The target is a DUF4440 domain-containing protein from Bacillales.

Target sequence: MMLELQNRLYEFTRMHDDFISDWNHAMSSGDTSSVDRMSEDYYVAFFTRGNEKPAFFTKQEALNGMEQSVKHFIGSKKRFENRVIRLRDNENAVVFYELLIVKDENILARLFTIENWKFINGKWMIIRETEEPIS

Starting antibody Fv, numbered sequentially along each chain: VH: EVQLVQSGAEVKKPGSSVKVSCKASGYDIDKYFLHWVRQAPGQGLEWIGEIVPLLEIAKYNQKFKDRATLTVDKSTSTAYMELSSLRSEDTAVYYCARLVNDGDNADANVWGQGTLVTVSS VL: DIQMTQSPSSVSASVGDRVTITCKASQSIGSELAWYQQKPGKSPKLLIYKVGNRGSGVPSRFSDSGSGTDFTLTISSLQPEDFATYFCQQYKSIPYTFGGGTKVEIK

This is the structural model for those sequences.
Amino acid sequence: MMLELQNRLYEFTRMHDDFISDWNHAMSSGDTSSVDRMSEDYYVAFFTRGNEKPAFFTKQEALNGMEQSVKHFIGSKKRFENRVIRLRDNENAVVFYELLIVKDENILARLFTIENWKFINGKWMIIRETEEPIS
Amino acid sequence: EVQLVQSGAEVKKPGSSVKVSCKASGYDIDKYFLHWVRQAPGQGLEWIGEIVPLLEIAKYNQKFKDRATLTVDKSTSTAYMELSSLRSEDTAVYYCARLVNDGDNADANVWGQGTLVTVSS
Amino acid sequence: DIQMTQSPSSVSASVGDRVTITCKASQSIGSELAWYQQKPGKSPKLLIYKVGNRGSGVPSRFSDSGSGTDFTLTISSLQPEDFATYFCQQYKSIPYTFGGGTKVEIK
Repeated sequence: MMLELQNRLYEFTRMHDDFISDWNHAMSSGDTSSVDRMSEDYYVAFFTRGNEKPAFFTKQEALNGMEQSVKHFIGSKKRFENRVIRLRDNENAVVFYELLIVKDENILARLFTIENWKFINGKWMIIRETEEPIS
Repeated sequence: EVQLVQSGAEVKKPGSSVKVSCKASGYDIDKYFLHWVRQAPGQGLEWIGEIVPLLEIAKYNQKFKDRATLTVDKSTSTAYMELSSLRSEDTAVYYCARLVNDGDNADANVWGQGTLVTVSS
Repeated sequence: DIQMTQSPSSVSASVGDRVTITCKASQSIGSELAWYQQKPGKSPKLLIYKVGNRGSGVPSRFSDSGSGTDFTLTISSLQPEDFATYFCQQYKSIPYTFGGGTKVEIK
């Protein structure tokens, strides 16, 4: 029982390491096709300074934003710092990290990011993100 | 209705600066990148740069990197392009625009009406 | 930077003619190309992007083809309202770059 959850966490962590690698491939190539973990119901809630409510991005809006983002930040890397992974059960996970977009040792952007993951049809899929820029 | 409305025409002297505004309405300015493009009289289009309003971060065509500054004021949904050290070859119509990518519908493409900047002594 | 070479620079044609405009990219852009129409004193209007994806309200007489480096815009039967300058634009990578334009004039 505890061993099964530990094995699940290990498998999730390896999957999430691959997800990080896929993102950094996209950042170097300008091609987001390898970043394909978004579920049908995927959305992004983005909290900006001075706003009480988040900017809400549907799946399609978020995918379009990703496409533009990798062109804007071409040749940069995403660093996923202070990453925390928590399995809520065998089918649900939460990931928190500080996202840094870095080029030539310069930090271009820094965001708090929360990801909610669900195990769907044999595959871990991200069902939503919450993001907040930090100084 | 989605609109990008730009500030009016300007006449400038060489060596001065110009700041063109672009007010977005009918959509959340944080949802799209904004691009700045210019067109000299009788010539083609030249990309100046883009701003990511969500993050307030800009990227520039290397040609303009030292003279152009792109900013956004989210409280007024207004983007700005400032070009410094003006010279006669900077005389052009300056556009702000939303430009399409593969995943967009065609109606994501929106252009401001253009702002004529004339640089003359 | 990806250079876009557009030809011809102008064409003189009659209503009903078939007009063909070409763009060549200095390196592969896949299908990440847009075509614009621009009339004097107006901002550019999107015609087609991602090869074959016409903008809203764009007549079917406008079509395009190509992939990689070689692209073609075709106006199958020129209409009076089609006299304008046409530009291609690559959106594969920044800086985004435009063809030099093709002015379509009535004979």

All structures and binding outcomes here come from computation, not experiment.

Trial 1. Are VH D102S and G103Y predicted to weaken the interaction with the target?

Result: No, the modelled interaction tightens, and this variant becomes the parent sequence. VH D102 only grazes target E67, whereas serine hydrogen-bonds to it through both backbone and side chain. VH Y103 loses glycine's backbone bond to target N64 but rests against L63, N64 and E67. Removing an acid beside a glutamate and covering more of this helix may both help.

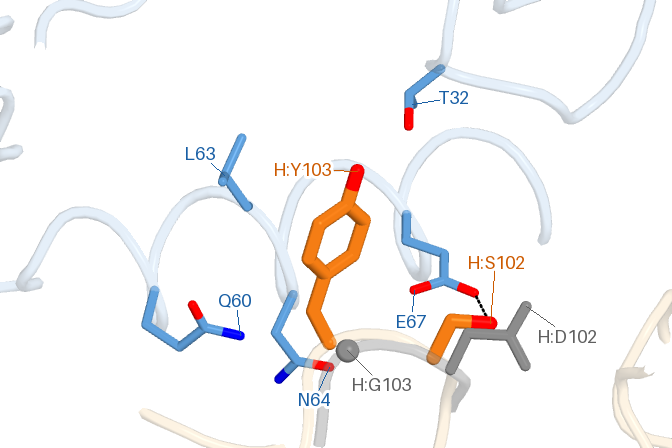
VH D102S and G103Y beside target L63, N64 and E67, with old side chains gray, new ones orange and target residues blue. Only one of the repeated predictions is pictured each time, with dashes for its possible hydrogen bonds; only those that persist from model to model count as bonds in the text.

Trial 2. Is VH L54V with N101S a gain, a loss or neutral for predicted binding?

Result: Gain, and both substitutions join the parent sequence. VH V54 stays against target F46 and trades F57 for T48. VH S101 keeps asparagine's hydrogen bond to target N64 and adds one to E67, while VH H35 gains a bond to target Q68. The smaller side chains may let these polar groups align better.

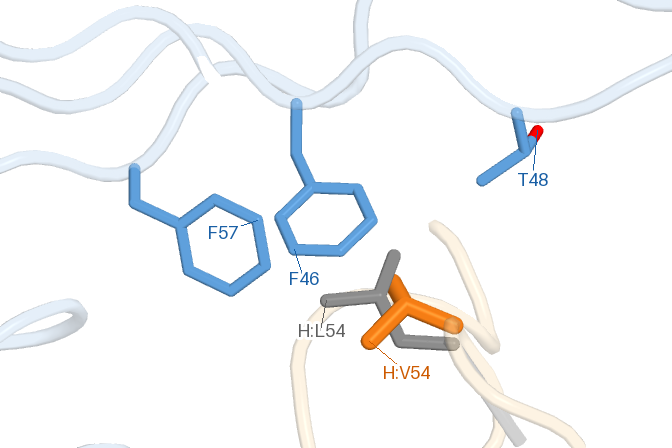
VH L54V among target F46, T48 and F57.

Trial 3. Do VH F33Q and V54F leave predicted binding better or worse than the parent sequence's?

Result: Worse. VH F33 lies across target Q68, S69 and H72; glutamine keeps only Q68, though it bonds to that backbone. VH F54 retains target F46 but loses T48. The bonds from VH H35 to target Q68 and VH S101 to target E67 also disappear. A flat ring may cover this helix better than a flexible amide.

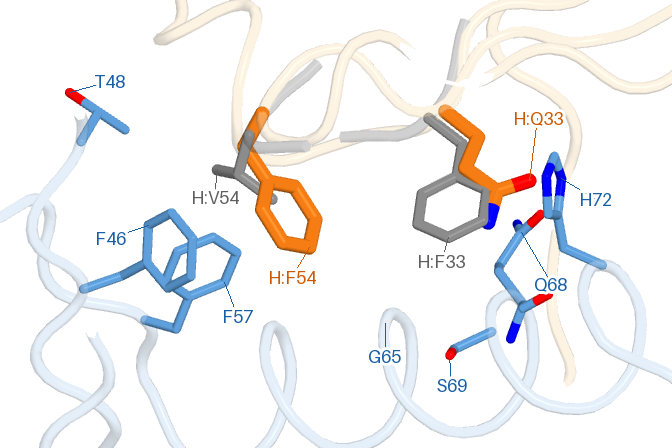
VH F33Q and V54F near target F46, T48, Q68, S69 and H72.

Trial 4. Do VH K31V, E50R and V54Y weaken the predicted interaction?

Result: Yes, severely. In the parent sequence, VH K31 forms a salt bridge with target E61, VH E50 hydrogen-bonds to target H72, and VH V54 meets target F46 and T48. The variant cannot be placed reliably, so its contacts are unknown. Charge removal, charge reversal and added bulk are all possible causes.

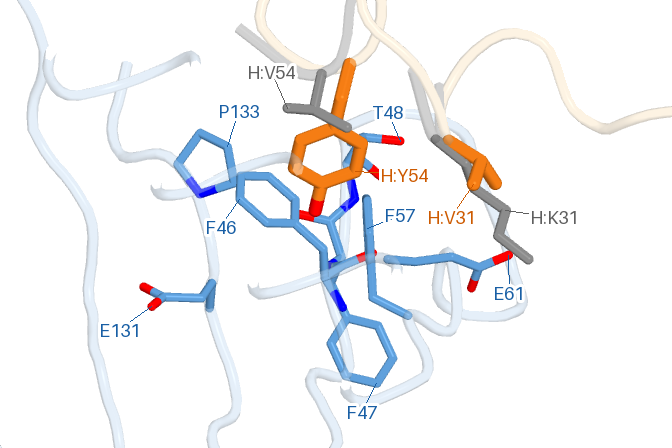
VH K31V and V54Y laid onto the parent's pose, near target F46, T48, F57 and E61.

Trial 5. How would you label VH K31Y with L55V for predicted binding: gain, loss or neutral?

Result: A large loss. The antibody sits differently. VH Y31 meets target R49, R110, L111 and P133 in place of lysine's F56, F57 and E61. VH V55 gives up leucine's contacts with target F73, L111 and P133 and merely brushes G65 and S69. Either original residue may help fix the orientation.

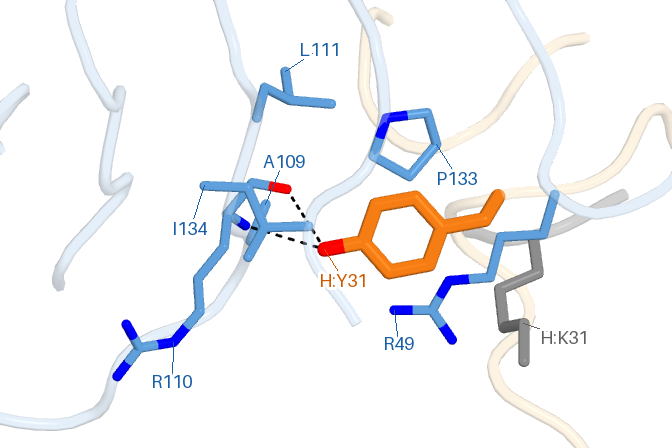
VH K31Y near target R49, R110, L111 and P133, with the parent laid onto the variant's pose.

Trial 6. Is modelled binding better or worse with VH Y32S, VH K59S and VL Y91S?

Result: Neither; it looks about equal, and the parent sequence stays. VH S32 drops a hydrogen bond to target E61. VH S59 loses the bond to target H72's backbone but removes a positive charge near target K103, which may compensate. VL S91 still bonds to target K71 through its backbone, which needs no aromatic ring.

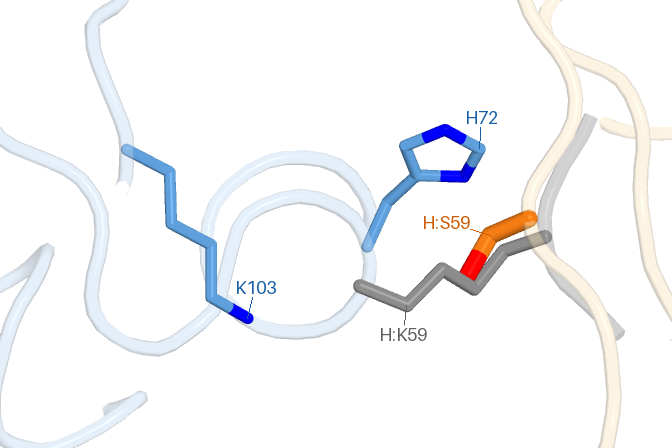
VH K59S beside target H72 and K103.

Trial 7. Do VH E50H, VL Y91W and VL K92Y weaken the computed interaction?

Result: No, it is essentially unaffected, and none is kept. VH H50 hydrogen-bonds to target H72 as glutamate does. VL W91 adds a bond to target E67, and VL Y92 turns a faint contact with target K71 into a backbone bond. Packing lost from VH F33 and L55 may offset these additions.

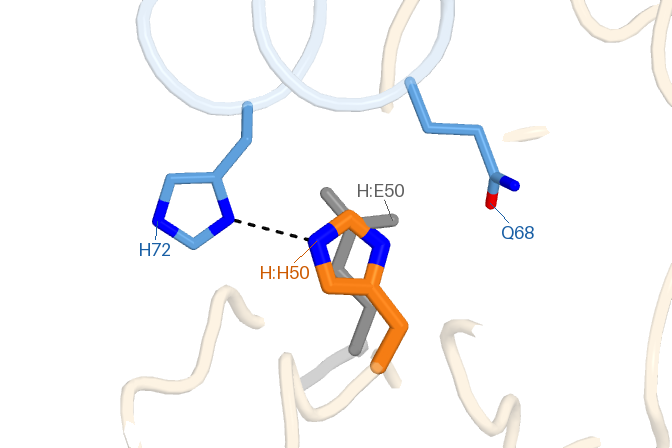
VH E50H beside target Q68 and H72.

Trial 8. For predicted binding, does VL I94D with Y96E count as gain, loss or neutral?

Result: Loss, by a wide margin. VL E96 forms a salt bridge with target K71, which tyrosine only skims, but VL D94 loses isoleucine's packing against that lysine. VH H35 also loses its bond to target Q68. Stripping water from two neighboring acids may cost more than the bridge returns.

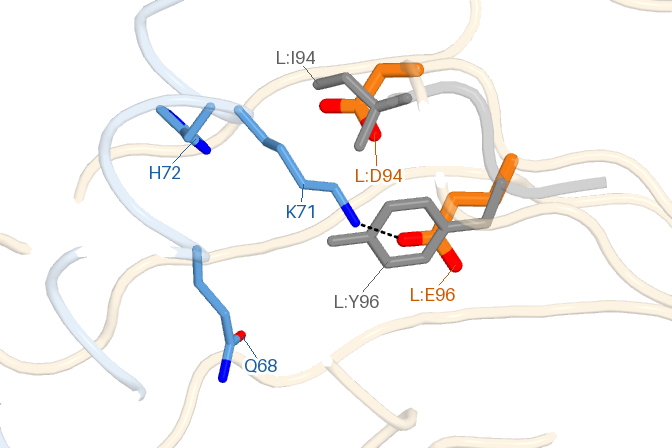
VL I94D and Y96E near target Q68, K71 and H72.

Trial 9. With VH S102K and VL I94L, is the antibody expected to bind the target better or worse than the parent sequence does?

Result: Worse, in the model. VH K102 reaches a salt bridge with target D31 but surrenders serine's hydrogen bonds to E67. VL L94 meets target K71 more loosely than isoleucine does. Close hydrogen bonding and fit may matter more here than a flexible charge pair.

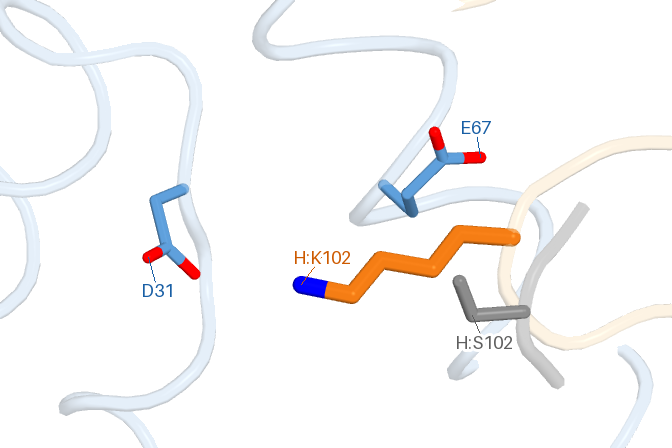
VH S102K with target D31 and E67.

Trial 10. Do VH V52N and Y103K weaken the modelled interaction?

Result: No, it hardly changes, so the parent sequence stands. VH N52 sits against target H72 as valine does. The lysine at VH 103 preserves tyrosine's packing with target L63 and E67 and its backbone bond to Q60, suggesting that a long aliphatic stem can stand in for the ring.

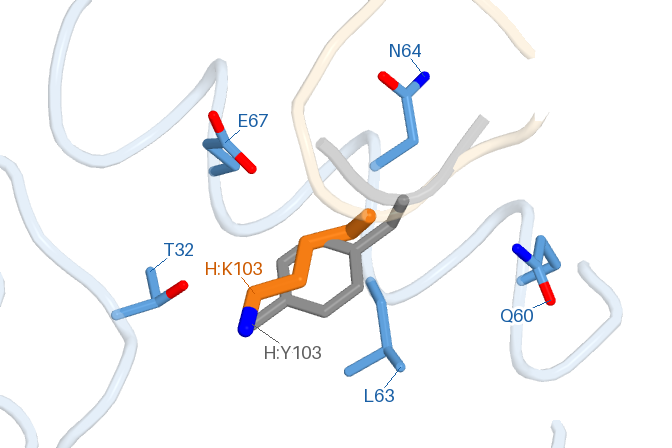
VH Y103K beside target Q60, L63 and E67.

Trial 11. Which label fits the predicted binding of VH Y103I with VL I94Y: gain, loss or neutral?

Result: Loss. The local contacts do not explain it: VH I103 keeps tyrosine's partners and adds target N64, while VL Y94 keeps target K71 and adds H72. The cost may lie elsewhere, as VH F33 leaves target H72, and VH H35 and S101 lose their bonds to target Q68 and E67, respectively.

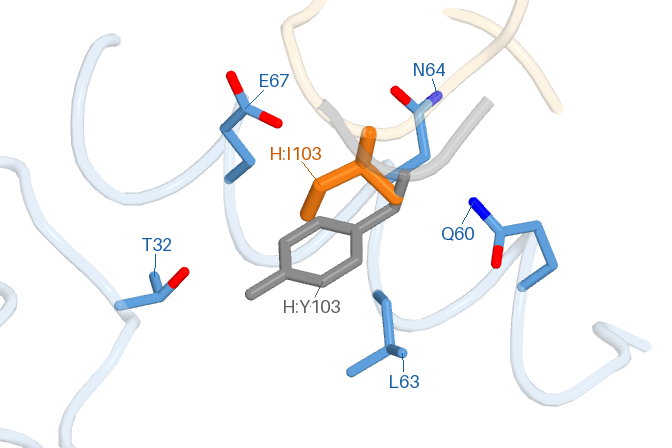
VH Y103I beside target Q60, L63, N64 and E67.

Trial 12. Do VH D30F and Y32F leave computed binding better or worse?

Result: Neither; it is about level, and the parent sequence is unchanged. VH F30 settles against target T48, which aspartate scarcely reaches. VH F32 lacks tyrosine's hydroxyl and loses the hydrogen bond to target E61. The effects may cancel, or both may be minor.

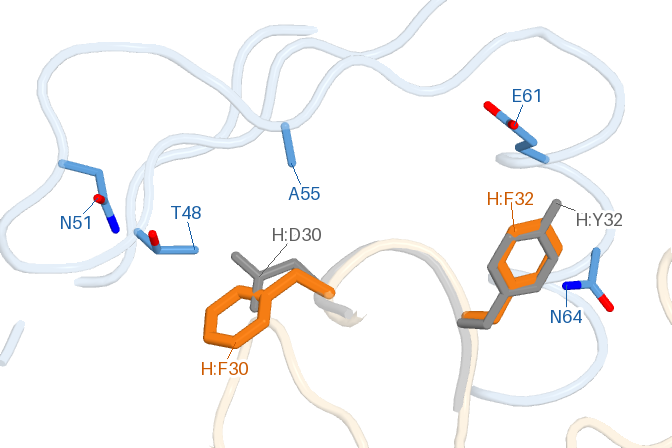
VH D30F and Y32F near target T48, N51, E61 and N64.

Trial 13. Are VH L55I and VL Y91Q expected to weaken the interaction?

Result: Yes, the predicted interaction weakens. VH I55 keeps target F73 and P133 but exchanges L111 for F46, and VL Q91 preserves the backbone bond to target K71. Hydrogen bonds from VH H35, K59 and S101 to target Q68, H72 and E67, respectively, vanish. Even a change in branching might shift the wider interface, though the VL substitution could also be responsible.

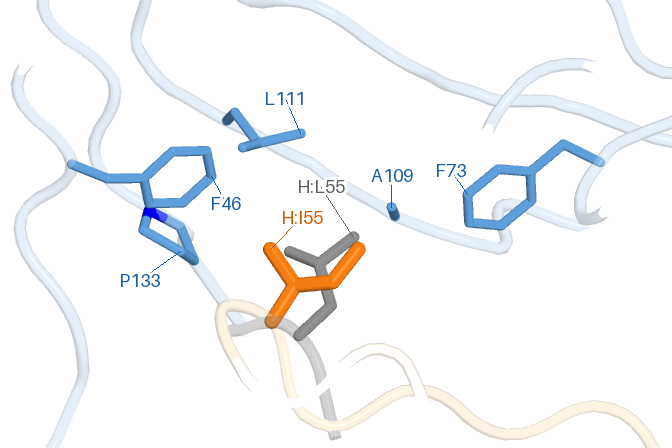
VH L55I among target F46, F73, L111 and P133.

Trial 14. Is VH V52I with I57L a gain, a loss or neutral for modelled binding?

Result: Gain, and both enter the parent sequence. VH I52, one carbon larger than valine, keeps target H72 and also reaches F73. VH L57 maintains isoleucine's contact with target F73, while VH L55 shifts from target F73 to F46. Together they probably fit this aromatic patch more snugly.

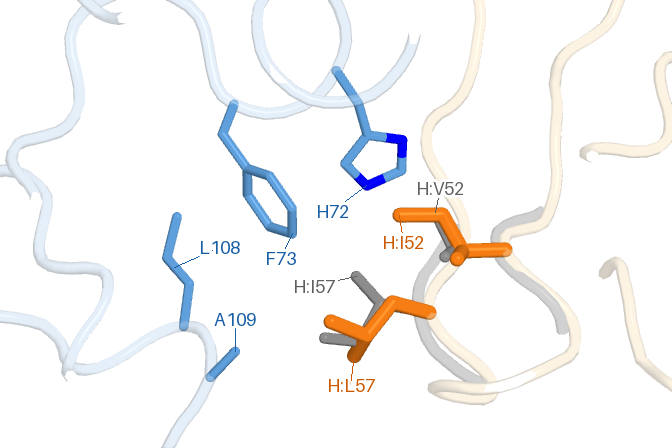
VH V52I and I57L near target H72, F73, L108 and A109.

Trial 15. Is the variant carrying VH I52L, VH E56G and VL R54L predicted to bind better or worse than the parent sequence?

Result: Far worse. The antibody adopts another orientation, with VH L52 against target F46 instead of H72 and F73. VH E56 has no stable target contact and its replacement makes only glancing ones; VL 54 has none with either residue. Altered branching or glycine's flexibility may unsettle CDR-H2, but the contacts cannot identify the cause.

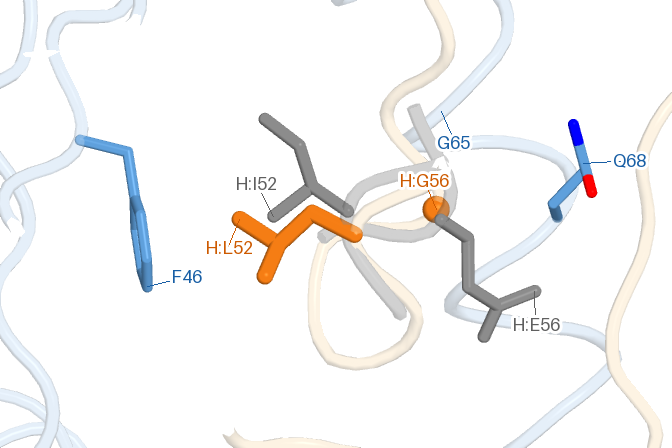
VH I52L and E56G near target F46, G65 and Q68, with the parent laid onto the variant's pose.

Trial 16. Do VH D104S, N105K and A108E weaken the predicted interaction?

Result: No, it tightens, and all three are kept. VH S104 hydrogen-bonds to target N64, where aspartate only packs in the parent sequence. VH K105 firms up asparagine's faint contact with target Q60, and VH E108 hydrogen-bonds to that glutamine, which alanine does not engage. Fuller pairing with these amides plausibly explains the gain.

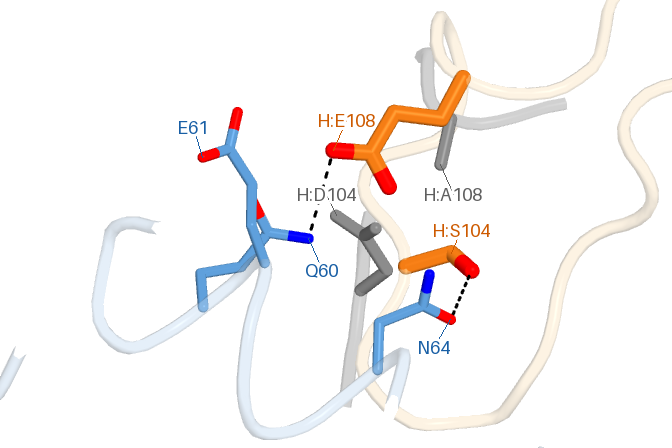
VH D104S and A108E near target Q60, E61 and N64.

The best design combines trials 1, 2, 14 and 16 and is predicted to bind far better than the start, in a confidently modelled pose.

Final sequence: VH: EVQLVQSGAEVKKPGSSVKVSCKASGYDIDKYFLHWVRQAPGQGLEWIGEIIPVLELAKYNQKFKDRATLTVDKSTSTAYMELSSLRSEDTAVYYCARLVSSYSKADENVWGQGTLVTVSS VL: DIQMTQSPSSVSASVGDRVTITCKASQSIGSELAWYQQKPGKSPKLLIYKVGNRGSGVPSRFSDSGSGTDFTLTISSLQPEDFATYFCQQYKSIPYTFGGGTKVEIK

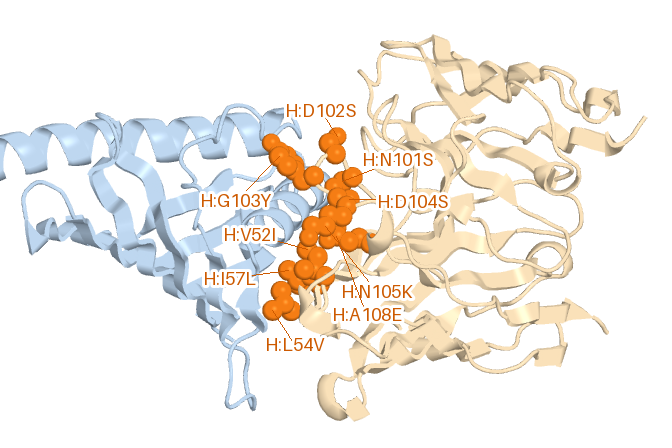
The final complex, with the target pale blue, the binder pale orange and side chains that differ from the start as orange spheres.

The predictions favor small hydrogen-bonding side chains facing target N64 and E67, here serines at VH 101, 102 and 104. Beside them, VH 103 suits a long or aromatic residue over target L63, while VH K105 and E108 reach target Q60. The hydrophobic patch around target F46, F73 and P133 favors closely fitted aliphatic residues: VH I52, V54, L55 and L57.

The favored designs also retain salt bridges from VH K31 to target E61 and VL E32 to target K71, the VH F33 ring and VH H35 hydrogen bond at target Q68, and a hydrogen-bonding partner for target H72 at VH 50.

Because substitutions always come in groups, individual blame is uncertain. Still, the predictions disfavor variants that replace VH K31, F33 or L55 or VL I94, put an aromatic residue at VH 54, or gain a salt bridge at the expense of existing packing and hydrogen bonds.